Designing a small protein to bind 4a-hydroxytetrahydrobiopterin dehydratase

How can a small protein hold a surface that is part strand and part helix? An exposed strand edge offers backbone hydrogen bonds, while the neighboring helices mix greasy side chains with polar ones. A binder has to suit both at once. Here the target is 4a-hydroxytetrahydrobiopterin dehydratase from Fibrobacter sp., and the binder is a 67-residue minibinder. All structures and binding effects described here are computed, not measured.

Target sequence: MDLKKMHCSPLSADAKPLNDNEENDLIKELKDWKLNREEVHKLTRTVKTETFPDAINLIGLLARVSQEEQHHPDLHLYYNKLVLDLYSHKAGGLTMNDFILAAKFGELIESVRH

Starting binder: GLEIELDAIFDAEEDLYEFEAYFSDEDDGELLESIRREFSADEDNDFEEILEEFLAEALEIEEELEE

Co-folded model of the target and the binder:
Amino acid sequence: MDLKKMHCSPLSADAKPLNDNEENDLIKELKDWKLNREEVHKLTRTVKTETFPDAINLIGLLARVSQEEQHHPDLHLYYNKLVLDLYSHKAGGLTMNDFILAAKFGELIESVRH
Amino acid sequence: GLEIELDAIFDAEEDLYEFEAYFSDEDDGELLESIRREFSADEDNDFEEILEEFLAEALEIEEELEE
């Protein structure tokens, strides 16, 4: 399965989150994302850039992907430290869309860090 | 120097996306500038365009404050 080549799909009003086994299998396809299960299940990744403008540029690139996939992260930036949180609000947890978007974000992050 | 906090989050209670940025003096914590945008999570709003405009403003503020 190549998550970064897939595309997010609209969630139905009845959408339910993935179960723990599905999450465990899918997280193996991601690099540098953490699966957080303390409350709502979410994927979290932290990225440091060299400067504030570099972080802003990265966010702009991520926003383009988010708009194309019609699925958006929560993000928090502390000068040059960017924290990305992904989950599906309508489902109340993680769906395939979150893993797809995480994979696309990961590819993009690696391309600008190297 | 500057301390900057910028957030783009979804507020599930209000069904809104919220973009906020706070620019503070690194040494004494004085708030120097802040900007805020919010918009509905409905499909007609262009998340990318609104965020890009917000980010451009944040860059202008950072550049102005750093001289």

In the starting model, the binder's first strand pairs with the target strand running from D74 to Y78, and its helix lies against the target helix spanning F52 to Q67. Each variant is compared with the parent sequence, the best design up to that point. Replacements are always in the binder.

What does F10R do in the binder's first strand? Prediction: affinity is essentially unchanged. Both residues touch target H89 and form a backbone hydrogen bond to target D74, and arginine adds another to H89. The existing contacts apparently do not require an aromatic ring. F10 stays.

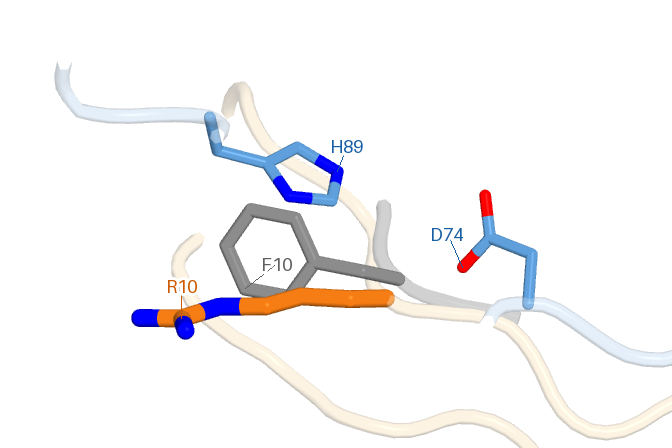
F10R beside target D74 and H89, with the old side chain in gray, the new one in orange and target residues in blue. Dashes in these pictures mark polar contacts in a single prediction; only those that persist from model to model count as bonds in the text.

How does L59F in the binder's helix fare? Prediction: it comes out behind. Leucine rests against target F52, P53 and I56, whereas phenylalanine reaches only P53. The larger, rigid ring probably fits this hydrophobic patch less well, so the parent sequence keeps leucine.

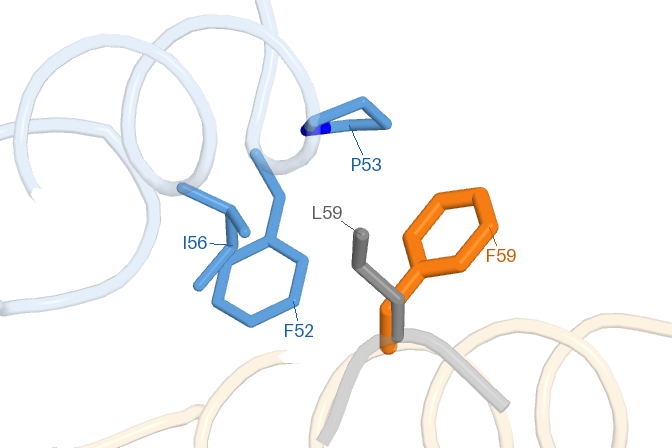
L59F with target F52, P53 and I56.

What happens when L6M and D7E enter the first strand together? Prediction: the pair is expected to reduce affinity. Methionine keeps the backbone pairing and side-chain contact with target L77 and also reaches target F52 and I56. Glutamate touches target H76 but lacks the hydrogen bond that aspartate makes. Binder E48 also loses contact with target A63 and a backbone hydrogen bond to target Q67. The missing bonds may outweigh the added packing, but neither replacement can be blamed alone. Both are dropped.

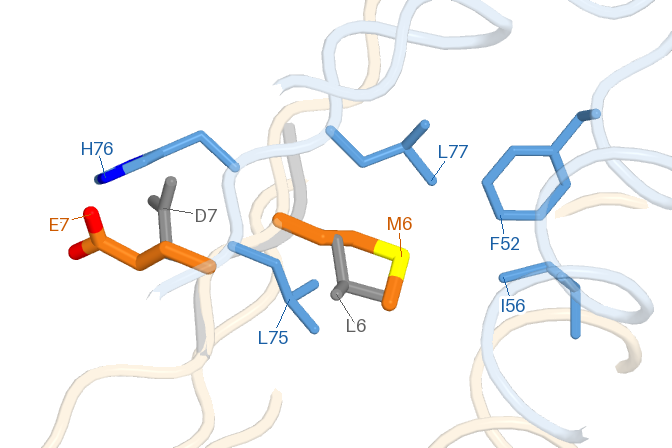
L6M and D7E with target F52, I56, L75, H76 and L77.

What about I9V with E66D? Prediction: affinity holds about level. Valine, another branched residue suited to strands, touches target D74 as isoleucine does. In the helix, E66 only grazes target Y79, and the shorter aspartate has no lasting contact. Little changes, and neither is kept.

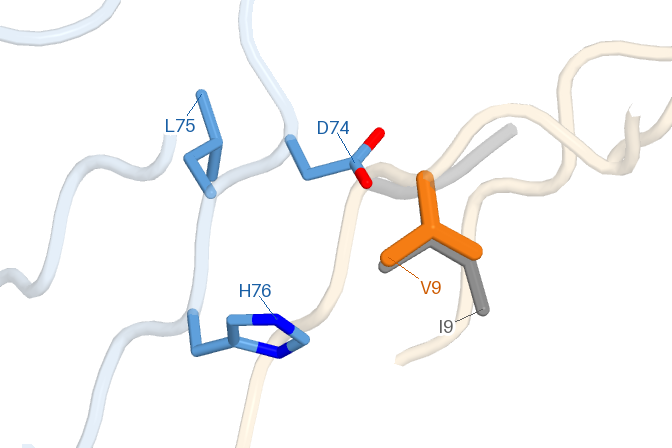
I9V near target D74, L75 and H76.

How does the first strand respond to I4K? Prediction: affinity falls sharply. Isoleucine nestles against target F52 and Y79, and its backbone pairs with Y79. With lysine, the binder cannot be placed reliably, so its new contacts are unknown. A charge beside those aromatic rings plausibly disrupts both packing and strand pairing. I4 remains.

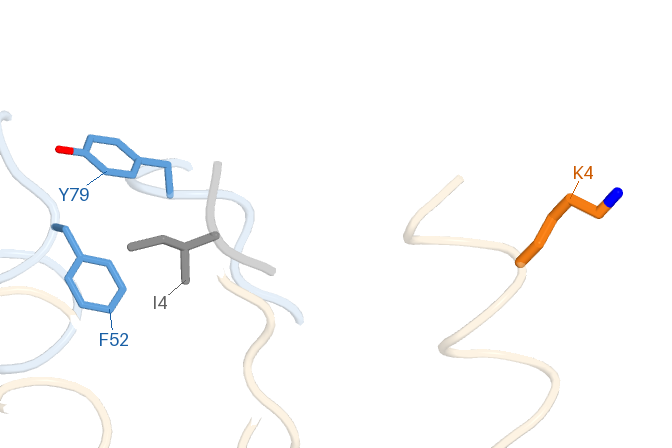
I4K laid onto the parent sequence's pose, with target F52 and Y79.

What does A8V do in the middle of that strand? Prediction: the variant comes out ahead. Both residues touch target L75 and pair with its backbone. Valine favors strand geometry and offers more hydrophobic surface, which may explain the gain. It comes even though binder F47 and E48 lose contact with target A63, and F47 loses a backbone hydrogen bond to target Q67. V8 joins the parent sequence.

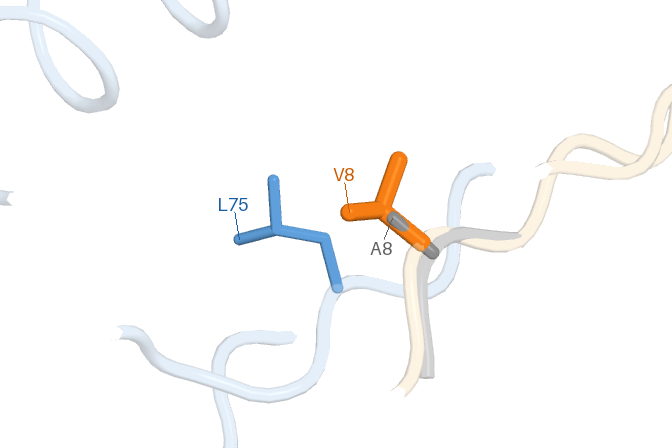
A8V beside target L75.

What follows from Y17S in the binder's second strand? Prediction: affinity is lower. Tyrosine leans on target H72 and hydrogen bonds to it, while serine holds no target contact. Binder F10 now touches H72, but binder A12 leaves target H89 and binder D15 loses a salt bridge to target K90. Removing the ring seems to loosen this end of the interface. Tyrosine stays.

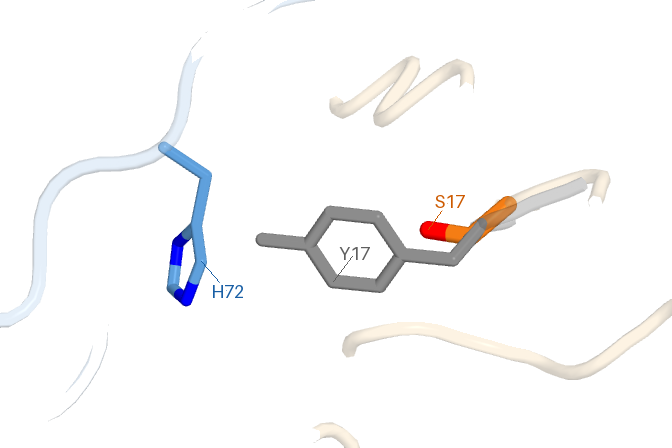
Y17S with target H72.

How do E48L and E62F in the helix fare together? Prediction: they are expected to enhance affinity. E48 only brushes target R64 and Q67 in the parent sequence, whereas leucine settles against both and target A63. E62 touches target F52, and phenylalanine extends that contact to target P53 and Y79. The hydrophobic packing appears to outweigh the loss of binder D15's salt bridge to target K90 and of the hydrogen bonds from binder Y17 and E66 to target H72 and Y79, respectively. The credit cannot be divided, and both replacements are carried forward.

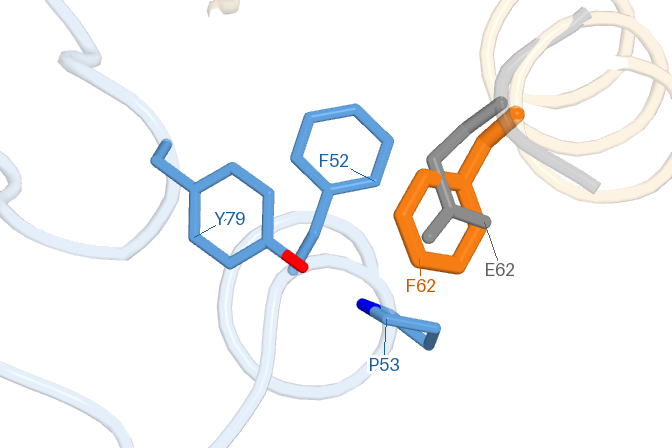
E62F with target F52, P53 and Y79.

What does L48A do at the newly changed position? Prediction: affinity barely moves. Alanine gives up target R64, keeps target A63 and Q67, and adds a backbone hydrogen bond to Q67. Binder Y17 regains target H72 and binder F47 regains A63, while binder L59 slips away from target F52 and I56. These shifts may cancel out. L48 is retained.

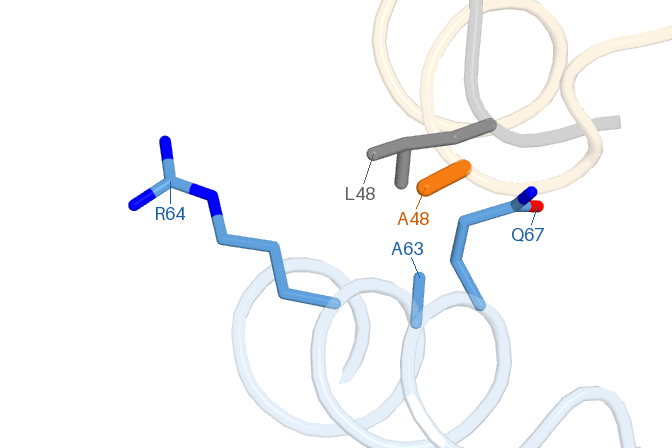
L48A with target A63, R64 and Q67.

And L48I? Prediction: there is no clear difference. Isoleucine meets target A63, R64 and Q67 just as leucine does. Taken with alanine, this suggests that the position accepts nonpolar side chains of several shapes. The parent sequence stands.

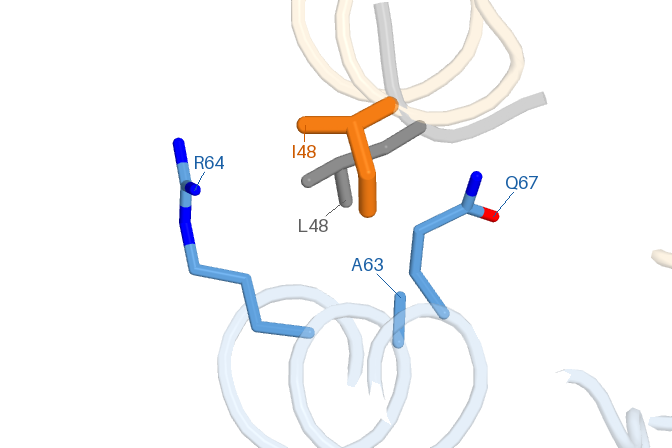
L48I with target A63, R64 and Q67.

What is the effect of F47Y, next door in the helix? Prediction: it strengthens binding in the model. Either ring lies against target H72, and the added hydroxyl shows no hydrogen bond to the target. Binder F23 gains contact with target F52, but the contacts do not clearly explain the improvement. Y47 enters the parent sequence.

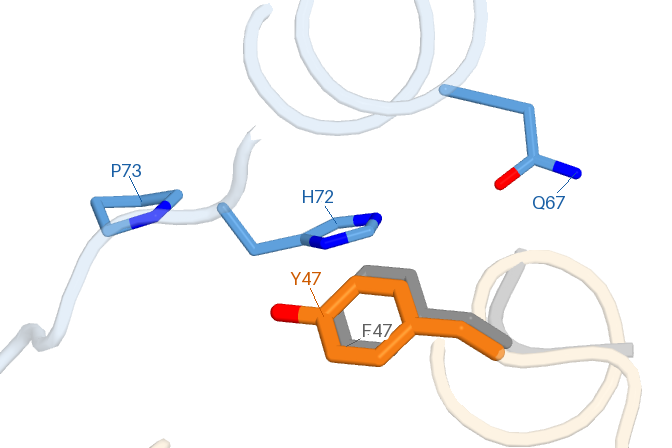
F47Y near target Q67, H72 and P73.

What does A12H do in a binder loop? Prediction: affinity stays much the same. Histidine makes fuller contact with target H89, which alanine merely skims, while binder F23 loses target F52. The trade seems to bring no net benefit, and alanine stays.

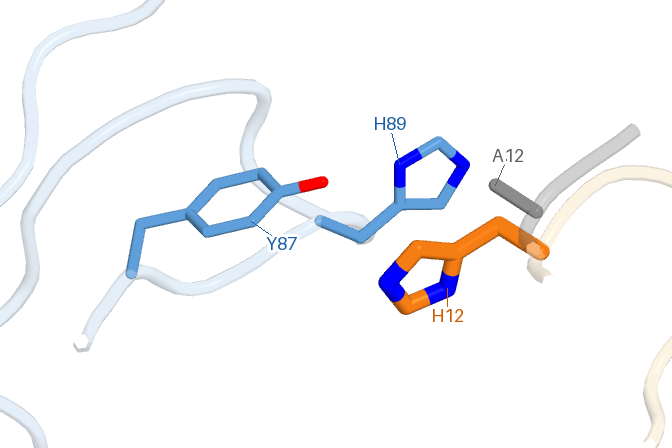
A12H with target Y87 and H89.

How does N45H, in another loop, fare? Prediction: it is neither ahead nor behind. Neither side chain holds on to the target, which probably accounts for the indifference. It is not adopted.

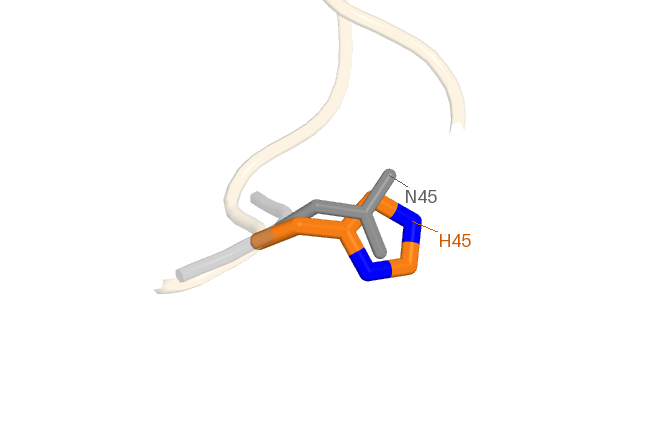
N45H, with no target residue close enough to be drawn.

What if A12H comes with S40P? Prediction: affinity is again comparable. Histidine now touches target H89 and Y87 and hydrogen bonds to Y87. Position 40, in the binder's third strand, stays clear of the target with either residue. Even these richer loop contacts bring no evident advantage, and neither replacement is kept.

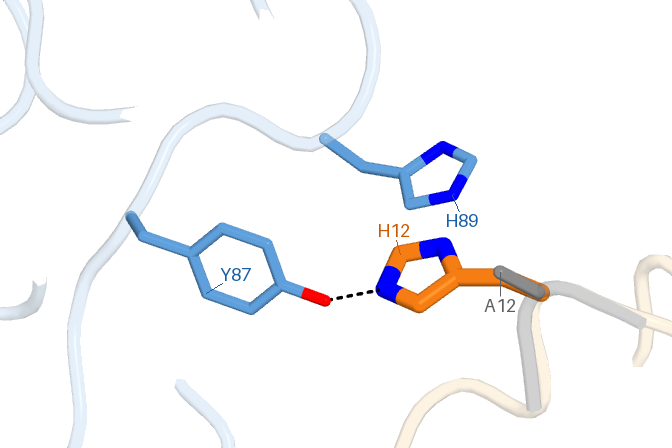
A12H, from the variant with S40P, beside target Y87 and H89.

What do L6I and A21G do together? Prediction: affinity shows no real change. Isoleucine preserves the backbone pairing and packing with target L77 and adds target F52, while binder F23 loses F52 and binder D7 lies closer against target H76. Position 21, in the second strand, has no lasting target contact either way. The strand pairing seems to tolerate isoleucine, but the parent sequence is unaltered.

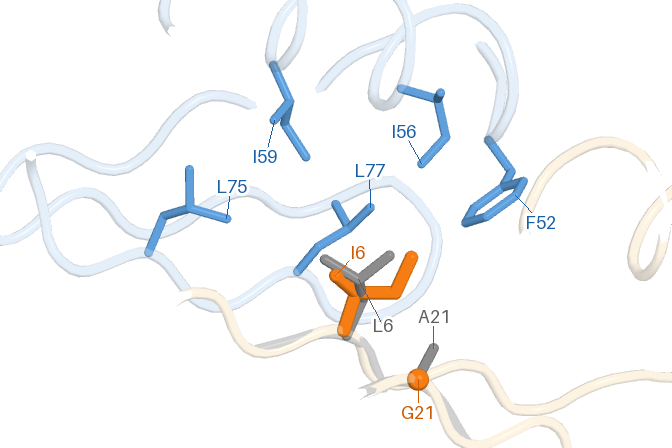
L6I and A21G with target F52, I56, I59, L75 and L77.

How do D7H and F23W compare? Prediction: the variant is roughly level with the parent sequence. Histidine keeps a hydrogen bond to target H76 and also rests against it and target Y78. In the second strand, tryptophan lacks phenylalanine's contact with target F52. Gain and loss may offset each other, and neither is adopted.

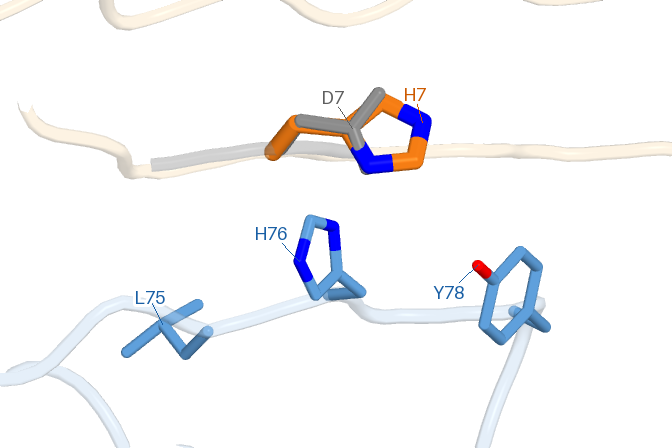
D7H with target L75, H76 and Y78.

The best design overall carries A8V, F47Y, E48L and E62F. Its predicted affinity is far higher than that of the start, and its interface is modelled with confidence.

Final binder: GLEIELDVIFDAEEDLYEFEAYFSDEDDGELLESIRREFSADEDNDYLEILEEFLAEALEIFEELEE

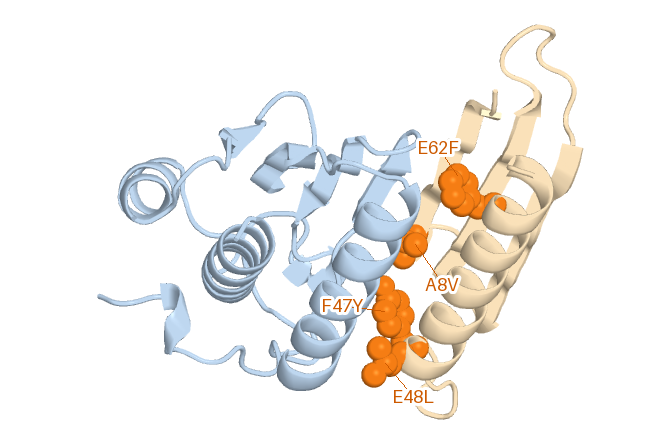
The final complex, with the target in pale blue, the binder in pale orange and side chains that differ from the start as orange spheres.

For this target, the predictions favor a binder strand whose positions 4, 6 and 8 pair with the backbone of target Y79, L77 and L75. These positions suit hydrophobic side chains: isoleucine at 4, leucine or isoleucine at 6, and valine over alanine at 8. Between them, binder position 7 appears to suit a hydrogen-bonding partner for target H76, such as aspartate or histidine.

On the binder's helix, the predictions favor tyrosine at 47 against target H72, and leucine at 55 and 59 along target I59, I56 and P53. They also favor pairing a nonpolar residue at 48 with phenylalanine at 62, which covers target F52, P53 and Y79. Binder E52 supplies a salt bridge to target R64 in both the starting and final models, though it is never varied. The replacements to avoid on predicted affinity are lysine at 4 above all, phenylalanine at 59, serine at 17, and L6M combined with D7E.